# Substitutions in an antibody Fv modelled against ADP-ribosyl-(dinitrogen reductase) hydrolase

The target is ADP-ribosyl-(dinitrogen reductase) hydrolase from Burkholderiales, possibly a single domain of it.

Target sequence (residues unprefixed): MLVISEKIRQKIGDPSHGSVTDREVRECFLNRCGRVVCDDREEHRTDPATVWFVAETHVGRLLKIVYVEDEENIYLKTAYPATKTIQDIFDLHGN

Starting Fv (heavy chain H:, light chain L:, each numbered sequentially): VH: EVHLLESGGNLVQPGGSLRLSCAASGFSVRRYSLSWVRQAPGKGLEWVSGVHRLFDEGDYADAVKGRFTITRDNSKNTLYLQMNSLRAEDTAIYYCAKAGDFLTPNGPDSWGQGTLVTVSS VL: DIQMTQSPSSLSASVGDRVTITCQASQDVRYKLAWYQQKPGKAPELRIYDASRLHTGVPSRFSGSGSGTDFTFTISSLQPEDIATYYCQQGRFGQLTFGPGTKVDIK

In silico complex, binder last:
Amino acid sequence: MLVISEKIRQKIGDPSHGSVTDREVRECFLNRCGRVVCDDREEHRTDPATVWFVAETHVGRLLKIVYVEDEENIYLKTAYPATKTIQDIFDLHGN
Amino acid sequence: EVHLLESGGNLVQPGGSLRLSCAASGFSVRRYSLSWVRQAPGKGLEWVSGVHRLFDEGDYADAVKGRFTITRDNSKNTLYLQMNSLRAEDTAIYYCAKAGDFLTPNGPDSWGQGTLVTVSS
Amino acid sequence: DIQMTQSPSSLSASVGDRVTITCQASQDVRYKLAWYQQKPGKAPELRIYDASRLHTGVPSRFSGSGSGTDFTFTISSLQPEDIATYYCQQGRFGQLTFGPGTKVDIK
Repeated sequence: MLVISEKIRQKIGDPSHGSVTDREVRECFLNRCGRVVCDDREEHRTDPATVWFVAETHVGRLLKIVYVEDEENIYLKTAYPATKTIQDIFDLHGN
Repeated sequence: EVHLLESGGNLVQPGGSLRLSCAASGFSVRRYSLSWVRQAPGKGLEWVSGVHRLFDEGDYADAVKGRFTITRDNSKNTLYLQMNSLRAEDTAIYYCAKAGDFLTPNGPDSWGQGTLVTVSS
Repeated sequence: DIQMTQSPSSLSASVGDRVTITCQASQDVRYKLAWYQQKPGKAPELRIYDASRLHTGVPSRFSGSGSGTDFTFTISSLQPEDIATYYCQQGRFGQLTFGPGTKVDIK
């Protein structure tokens, strides 16, 4: 299941973080393509590992989606508009 | 090892109802996106319905919206397709299909052998 | 709904020939395209996903390319066991659409 806590919902919905809605996050999970990028640095192996990808909403808005996963659920950690730099990093490592 | 076993295909009259079952083994239905895909005799493949791994609600092809309902039963490790108001054009072999995990193909990578539904007077 | 077309509808080729099948989507599907092989009386089997990636255990003579609306599936050297019908399938926006199929036979 995709889990978006109230705190995360308020954070991503804030105009200073890009006004991202639950619907837009769901659309990005539906629309994603390619691989995900994970942080597997040894010094930051606090479980669960953080994973991210870039995808479009149904109307073409590009978002970076950051989550952690356990066996049952995916927990959204943050989401915001993907900068050109983040898009380039994803194209290099995620595709 | 992954197996999908469909059952419940039968001969029914137009306007009738039928429930298909897909018993899964070797994986948990909770963890994967699942689909029903049908194939009319001598015809190509047609996606009917699916459930995404991350979401509870099903999705449907326009031809079956409002008549068919997909459900996932995690306790029985089984996928169902409830088919109501059946029509002759619903006659097909119905396949249950499993997509890979989040990092794998955006369509099915494992299929059952299918169950035949015939809608005829 | 996204519609899919395939060309040709059927073909015959000799063992060892290069076979090319094309698939077109009615709108941009990005890389969300897969190719399936189906033999008579059998369920389909995945060959290519994400337009160009080989599914596990698929021989390297199979390949796929393209993005957006135009896609190509190639068998570099046709083998007798490759006789089947081949379907493309798009998966953008969470729904799936299959192409009408291409029947491949040996001369």

All structures and binding effects are computed, not measured.

## 1. H:Gly58Ala, L:Arg92Phe, L:Phe93Gly

This mutant changes H:glycine 58 to alanine, L:arginine 92 to phenylalanine and L:phenylalanine 93 to glycine. H:Gly58 has no stable target contact, L:Arg92 forms a salt bridge with Glu56, and L:Phe93 rests on His58. Against the target, the mutant is predicted to perform better than the starting sequence and becomes the parent sequence.

L:Phe92 lies against Asn31, which also hydrogen-bonds to the L:Gly93 backbone, while H:Ala58 makes no lasting contact. L:Arg30 and L:Asp50 gain hydrogen bonds to the backbones of His58 and Gly34, respectively, and L:Arg53 meets Asn95. The light chain seems to seat more closely, though no substitution can be credited alone.

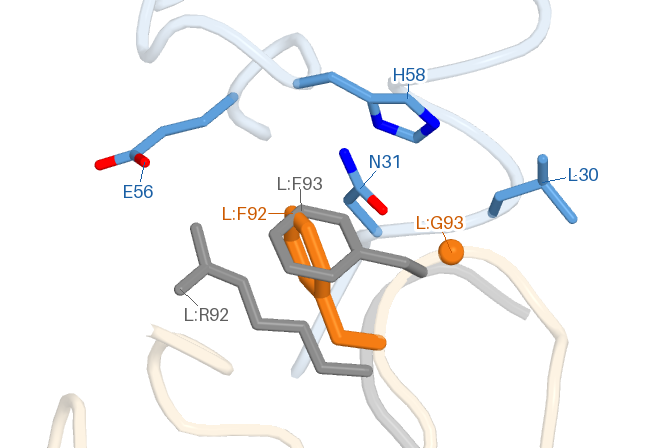
L:Arg92Phe and L:Phe93Gly with Leu30, Asn31, Glu56 and His58, showing old side chains in gray, new ones in orange and target residues in blue. In every panel, a dashed line is a polar contact in that particular model; only those that persist from model to model count as bonds in the text.

## 2. H:Arg31Tyr, H:Leu54Ile, H:Asp101Thr

The substitutions are H:arginine 31 to tyrosine, H:leucine 54 to isoleucine and H:aspartate 101 to threonine. H:Arg31 hydrogen-bonds to the Glu71 backbone, and H:Asp101 sits near the like-charged Glu69. H:Leu54 contacts Phe29 and Ile74 and shares a backbone hydrogen bond with Leu2. The predicted effect on binding is negative, and the parent sequence is retained.

H:Tyr31 lies against Glu71 and Glu72 without the hydrogen bond. H:Ile54 keeps its backbone bond but trades Ile74 for Leu2, and H:Thr101 has no stable partner. Removing a positive charge beside an acidic loop may outweigh any relief of repulsion.

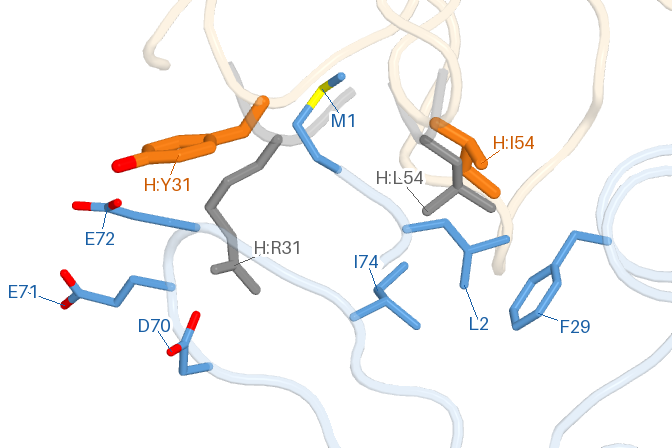
H:Leu54Ile and H:Arg31Tyr with Leu2, Phe29, Glu71, Glu72 and Ile74.

## 3. H:Phe102Leu

H:phenylalanine 102 to leucine replaces a residue that contacts Phe29, Arg32, Val36 and Tyr67 and hydrogen-bonds to Arg32 through its backbone. Predicted binding moves in neither direction, and the parent sequence stays.

H:Leu102 holds no consistent contact, so the ring apparently contributes less than its many neighbors suggest.

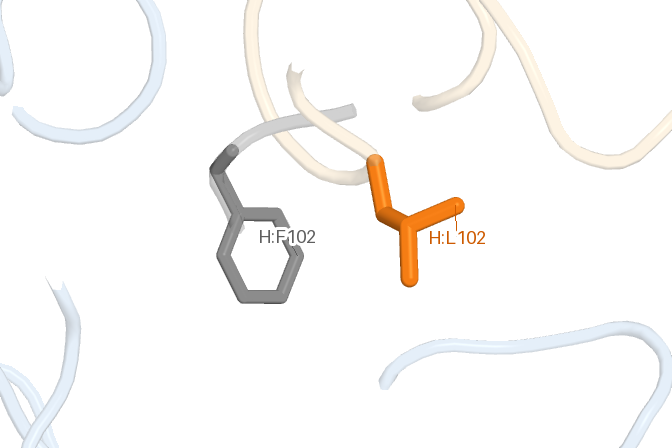
H:Phe102Leu, with the old binder laid onto the new pose and no target residue near enough to draw.

## 4. H:Phe55Leu, H:Phe102Trp, L:Gly94Tyr

Here the changes are H:phenylalanine 55 to leucine, H:phenylalanine 102 to tryptophan and L:glycine 94 to tyrosine. H:Phe55 packs against Leu2, Arg26 and Leu30, H:Phe102 against Phe29, Arg32, Val36 and Tyr67, and L:Gly94 grazes Leu30. The mutant is predicted to be a far worse binder than the parent sequence and is dropped.

The complex cannot be modelled reliably, so no new contacts are assigned. Lost packing at H:55 or crowding by either new ring could be responsible.

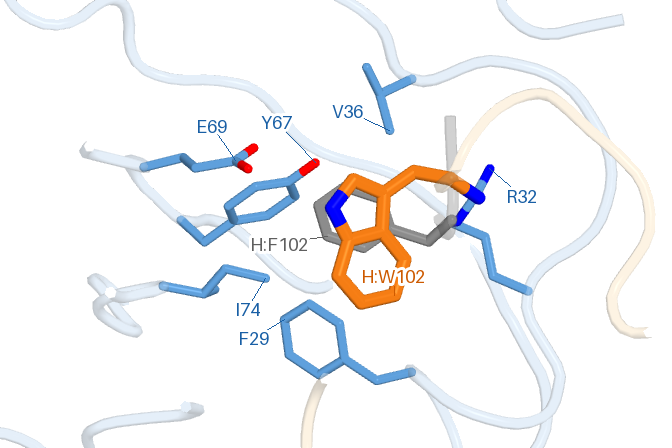
H:Phe102Trp with Phe29, Arg32, Val36 and Tyr67.

## 5. H:Phe55Arg

H:phenylalanine 55 to arginine alters only the ring lying against Leu2, Arg26 and Leu30. Relative to the parent sequence, predicted binding is far weaker, and the substitution is discarded.

Again no dependable pose emerges. Arginine would put a positive charge among two leucines and beside Arg26. Together with mutant 4, this suggests that the site favors a large, flat, nonpolar side chain.

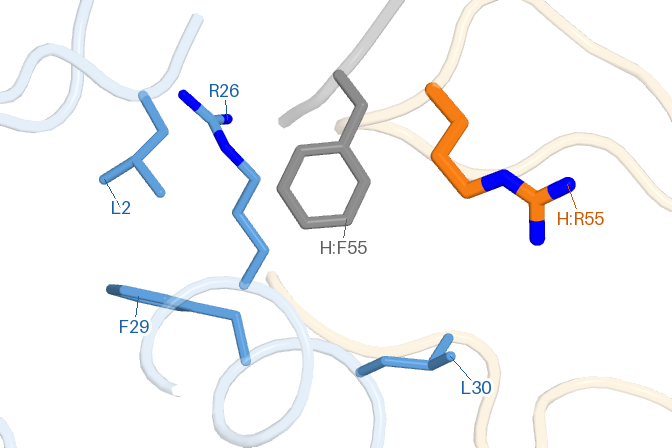
H:Phe55Arg with Leu2, Arg26, Phe29 and Leu30.

## 6. H:Asp101Ser, L:Phe92Leu

This mutant pairs H:aspartate 101 to serine with L:phenylalanine 92 to leucine. H:Asp101 is near Glu69, and L:Phe92 covers Asn31. Against the target, it is predicted to perform worse than the parent sequence, which is kept.

H:Ser101 finds no regular partner, and L:Leu92 only brushes Asn31. Leucine probably covers the flat amide less well than a ring does, although the aspartate may also matter.

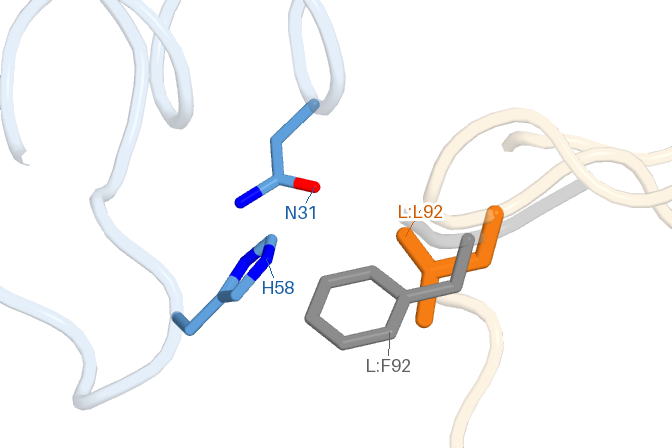
L:Phe92Leu with Asn31 and His58.

## 7. L:Lys32Leu, L:Phe92Leu

L:lysine 32 to leucine accompanies L:phenylalanine 92 to leucine. Both original residues contact Asn31, and L:Lys32 also touches Cys33 and hydrogen-bonds to the Arg32 backbone. The computed effect on binding is negative, so neither is adopted.

L:Leu32 keeps the packing without the hydrogen bond, L:Leu92 hardly reaches Asn31, and L:Arg30 loses its bond to His58. L:Leu92 is shared with mutant 6, making it a likely contributor.

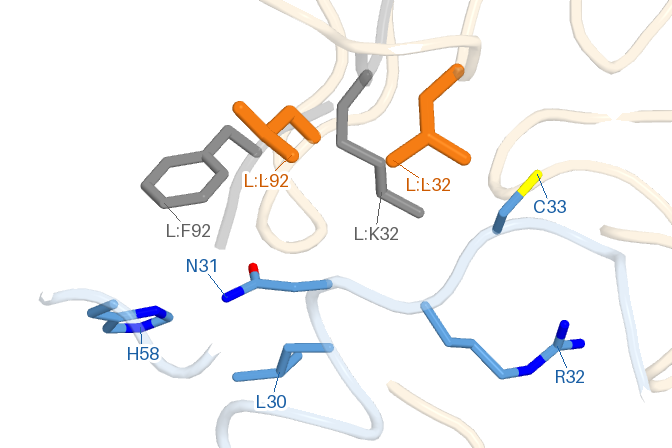
L:Lys32Leu and L:Phe92Leu with Asn31, Arg32, Cys33 and His58.

## 8. L:Tyr31Lys, L:Lys32Leu

The substitutions are L:tyrosine 31 to lysine and L:lysine 32 to leucine. L:Tyr31 skims Cys33, while L:Lys32 contacts Asn31, Cys33 and the Arg32 backbone. Predicted binding moves upward, and this mutant becomes the parent sequence.

L:Lys31 likewise skims Cys33, and L:Leu32 packs against Asn31 and Cys33. The same hydrogen bonds disappear as in mutant 7, so the contacts do not explain the gain. L:Leu32 is at least acceptable here, which casts further suspicion on L:Leu92.

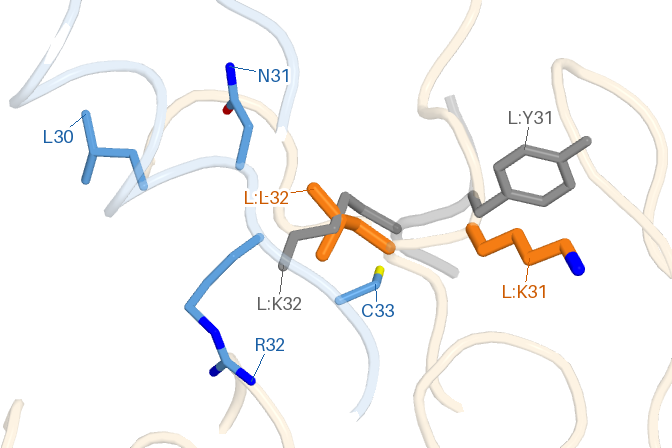
L:Lys32Leu and L:Tyr31Lys with Leu30, Asn31, Arg32 and Cys33.

## 9. H:Arg30Lys, L:Asp50Phe

This mutant changes H:arginine 30 to lysine and L:aspartate 50 to phenylalanine. H:Arg30 forms a salt bridge with Glu72, and L:Asp50 contacts Cys33 and hydrogen-bonds to the Gly34 backbone. The mutant is modelled as a worse binder than the parent sequence and is set aside.

H:Lys30 preserves the salt bridge. L:Phe50 still touches Cys33, but its ring cannot accept the hydrogen bond, which is the more apparent cost.

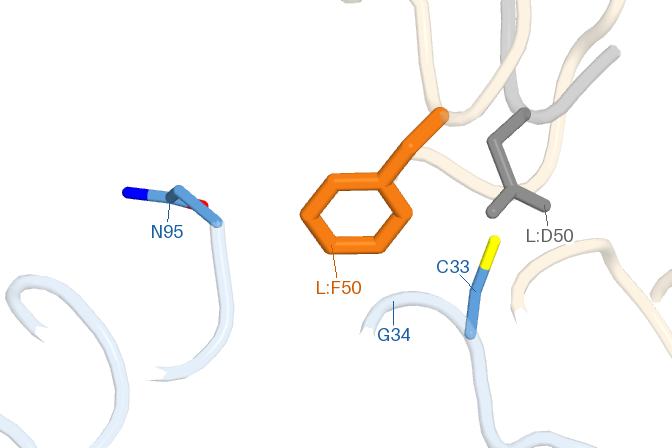
L:Asp50Phe with Cys33, Gly34 and Asn95.

## 10. H:Arg53Ser

H:arginine 53 to serine replaces a salt-bridge partner of Glu69. The mutant and the parent sequence are about equivalent in predicted binding, and the arginine stays.

H:Ser53 grazes Met1, and H:Leu103 gains contact with Ile74. Either this packing compensates or the salt bridge is worth little, as is common for exposed ion pairs.

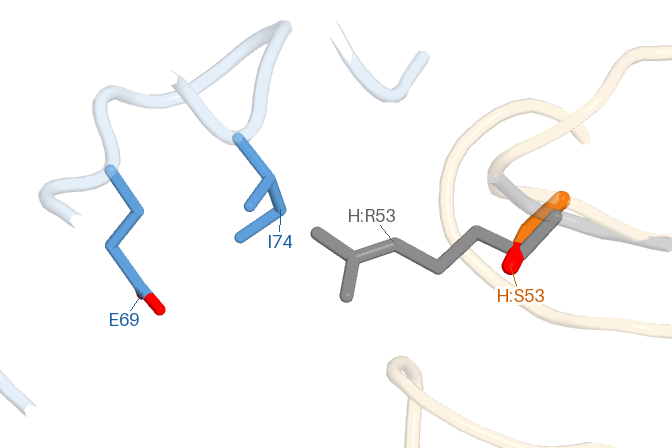
H:Arg53Ser with Glu69 and Ile74.

## 11. H:His52Tyr

H:histidine 52 to tyrosine alters a residue resting on Leu30. Against the target, the mutant is predicted to perform better than the parent sequence and replaces it.

H:Tyr52 still contacts Leu30, while H:Pro105 now reaches Leu30 and H:Leu103 reaches Phe29. The larger ring plausibly helps CDR-H3 close around this nonpolar face of the target helix.

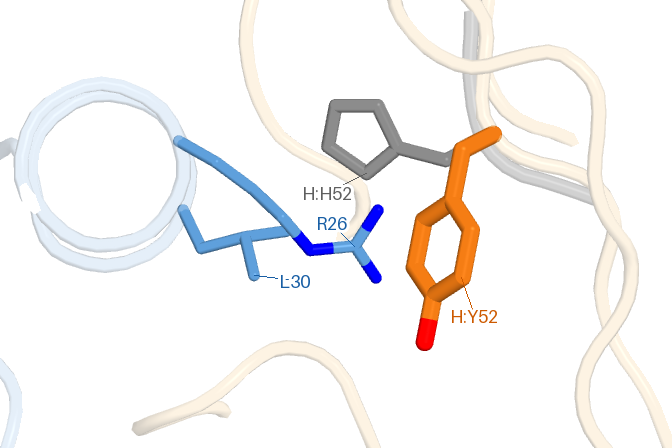
H:His52Tyr with Arg26 and Leu30.

## 12. H:Arg53His, H:Asp101Glu, L:Asp50Thr

The changes are H:arginine 53 to histidine, H:aspartate 101 to glutamate and L:aspartate 50 to threonine. H:Arg53 pairs with Glu69, H:Asp101 now pairs with Arg32, and L:Asp50 contacts Cys33 and the Gly34 backbone. The predicted effect on binding is negative, and the parent sequence stands.

H:His53 only grazes Met1, H:Glu101 only grazes Arg32, and L:Thr50 keeps Cys33 without bonding to Gly34. H:Asn106 gains a hydrogen bond to the Leu30 backbone, but H:Leu103 leaves Phe29 and Arg32, and H:Pro105 leaves Leu30. Because H:Arg53 was dispensable in mutant 10, the aspartate substitutions are the likelier causes.

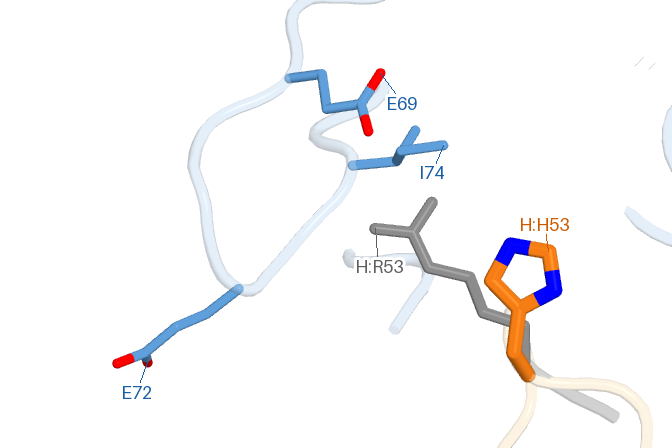
H:Arg53His with Glu69, Glu72 and Ile74.

## 13. H:Asp101Trp, L:Asp50Glu, L:Gly93Ser

This mutant combines H:aspartate 101 to tryptophan, L:aspartate 50 to glutamate and L:glycine 93 to serine. The original residues bond to Arg32, the Gly34 backbone and Asn31, respectively. Predicted binding moves sharply downward, and none is carried forward.

H:Trp101 lies against Gly34, L:Glu50 trades its hydrogen bond for a salt bridge with Arg35, and L:Ser93 keeps its bond while adding contact with His58. Both H:Tyr52 and H:Pro105 lose Leu30, suggesting that these peripheral gains come at the expense of central packing.

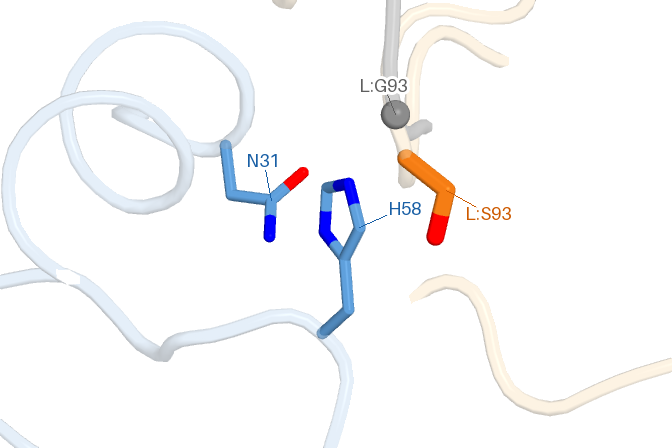
L:Gly93Ser with Asn31 and His58.

## 14. L:Gly91Leu

L:glycine 91 to leucine adds a side chain at a position in marginal contact with Leu30. The mutant is predicted to be a far worse binder than the parent sequence, so glycine is retained.

L:Leu91 touches Leu30 no more closely, while H:Leu103 loses Phe29 and H:Pro105 loses Leu30. The added bulk may displace the neighboring CDR-H3, or CDR-L3 may need glycine's backbone freedom.

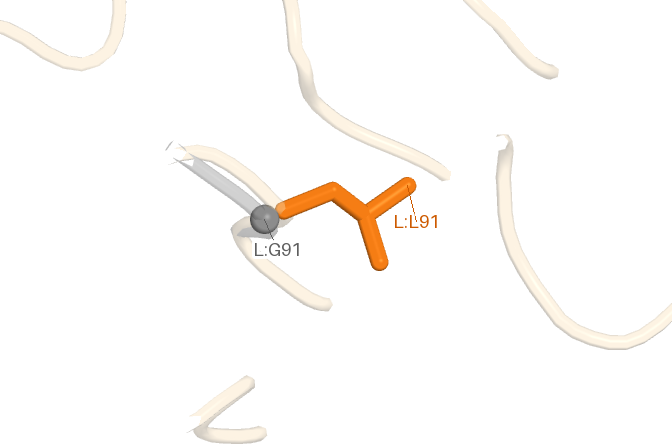
L:Gly91Leu, with no target residue near enough to draw.

## 15. H:Glu57Asp

H:glutamate 57 to aspartate shortens a side chain that forms a salt bridge with Arg26. Computed binding is about equivalent to that of the parent sequence, which is unchanged.

H:Asp57 keeps the bridge, so either acid appears to reach. H:Leu103 loses Phe29 at no evident net cost.

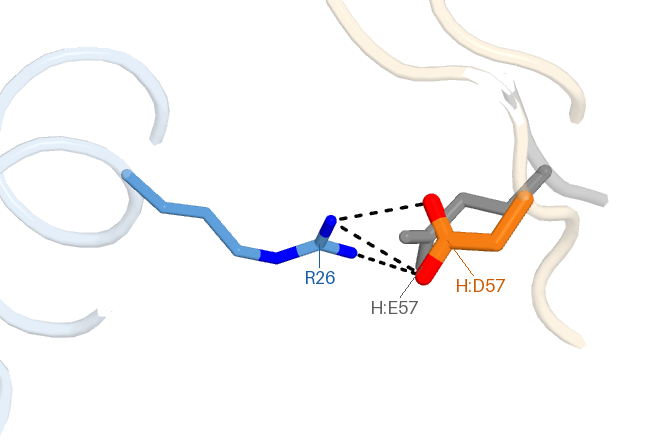
H:Glu57Asp with Arg26.

## 16. H:Glu57Asp, H:Phe102Ser

H:glutamate 57 to aspartate is combined with H:phenylalanine 102 to serine. H:Glu57 pairs with Arg26, and H:Phe102 has no stable target contact in the current parent sequence. Against the target, the mutant is predicted to perform better, and both substitutions are kept.

H:Asp57 retains the bridge, H:Arg30 adds packing against Glu72, and H:Leu103 loses Phe29. H:Ser102 makes no lasting contact. Since H:Asp57 alone is neutral, the gain probably depends on the serine, alone or in combination. Removing an unused nonpolar ring may ease the loop, but the contacts do not establish this.

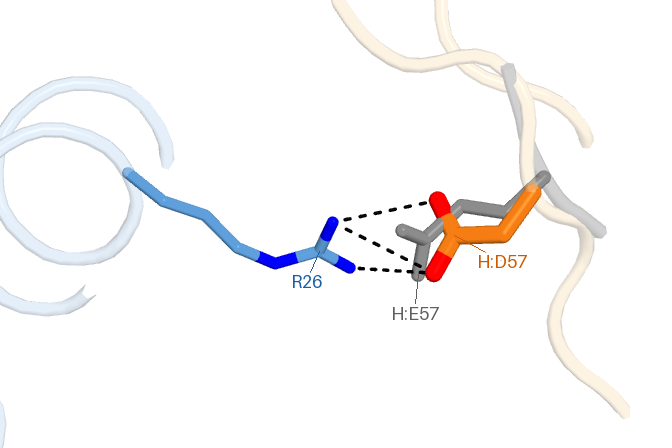
H:Glu57Asp with Arg26.

## Final design and target preferences

Mutant 16 is the best overall, with a confidently modelled interface and predicted binding far better than that of the starting sequence. It carries H:Tyr52, H:Asp57, H:Ala58, H:Ser102, L:Lys31, L:Leu32, L:Phe92 and L:Gly93.

Final sequence: VH: EVHLLESGGNLVQPGGSLRLSCAASGFSVRRYSLSWVRQAPGKGLEWVSGVYRLFDDADYADAVKGRFTITRDNSKNTLYLQMNSLRAEDTAIYYCAKAGDSLTPNGPDSWGQGTLVTVSS VL: DIQMTQSPSSLSASVGDRVTITCQASQDVRKLLAWYQQKPGKAPELRIYDASRLHTGVPSRFSGSGSGTDFTFTISSLQPEDIATYYCQQGFGGQLTFGPGTKVDIK

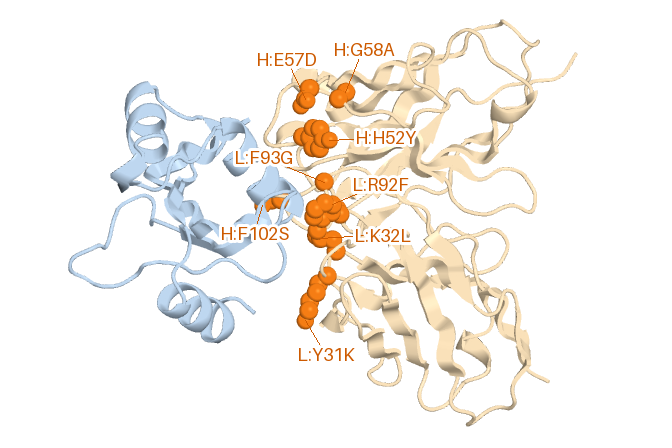
The whole final complex, with the target in pale blue, the binder in pale orange and side chains that differ from the start as orange spheres.

The predictions favor nonpolar cover of the target helix around Phe29 and Leu30. Aromatic rings at H:52 and H:55 have the clearest support, accompanied by H:Pro105 and by H:Leu54, which also bonds to the Leu2 backbone. Around Asn31 and Cys33, the favored combination is phenylalanine at L:92, glycine at L:93 and leucine at L:32.

Polar contacts surround this core. The favored designs place an acid at H:57 opposite Arg26, and basic residues at H:30, H:31 and L:30 opposite Glu72, Glu69 and Glu56. They keep aspartate at H:101 for Arg32 and at L:50 for the Gly34 backbone, although these two are only ever replaced alongside other substitutions. H:53 tolerates serine, and H:102 needs no ring.

The predictions disfavor a positive charge at H:55, bulk at L:91, probably leucine at L:92, and changes that gain peripheral contacts while loosening the packing on Leu30.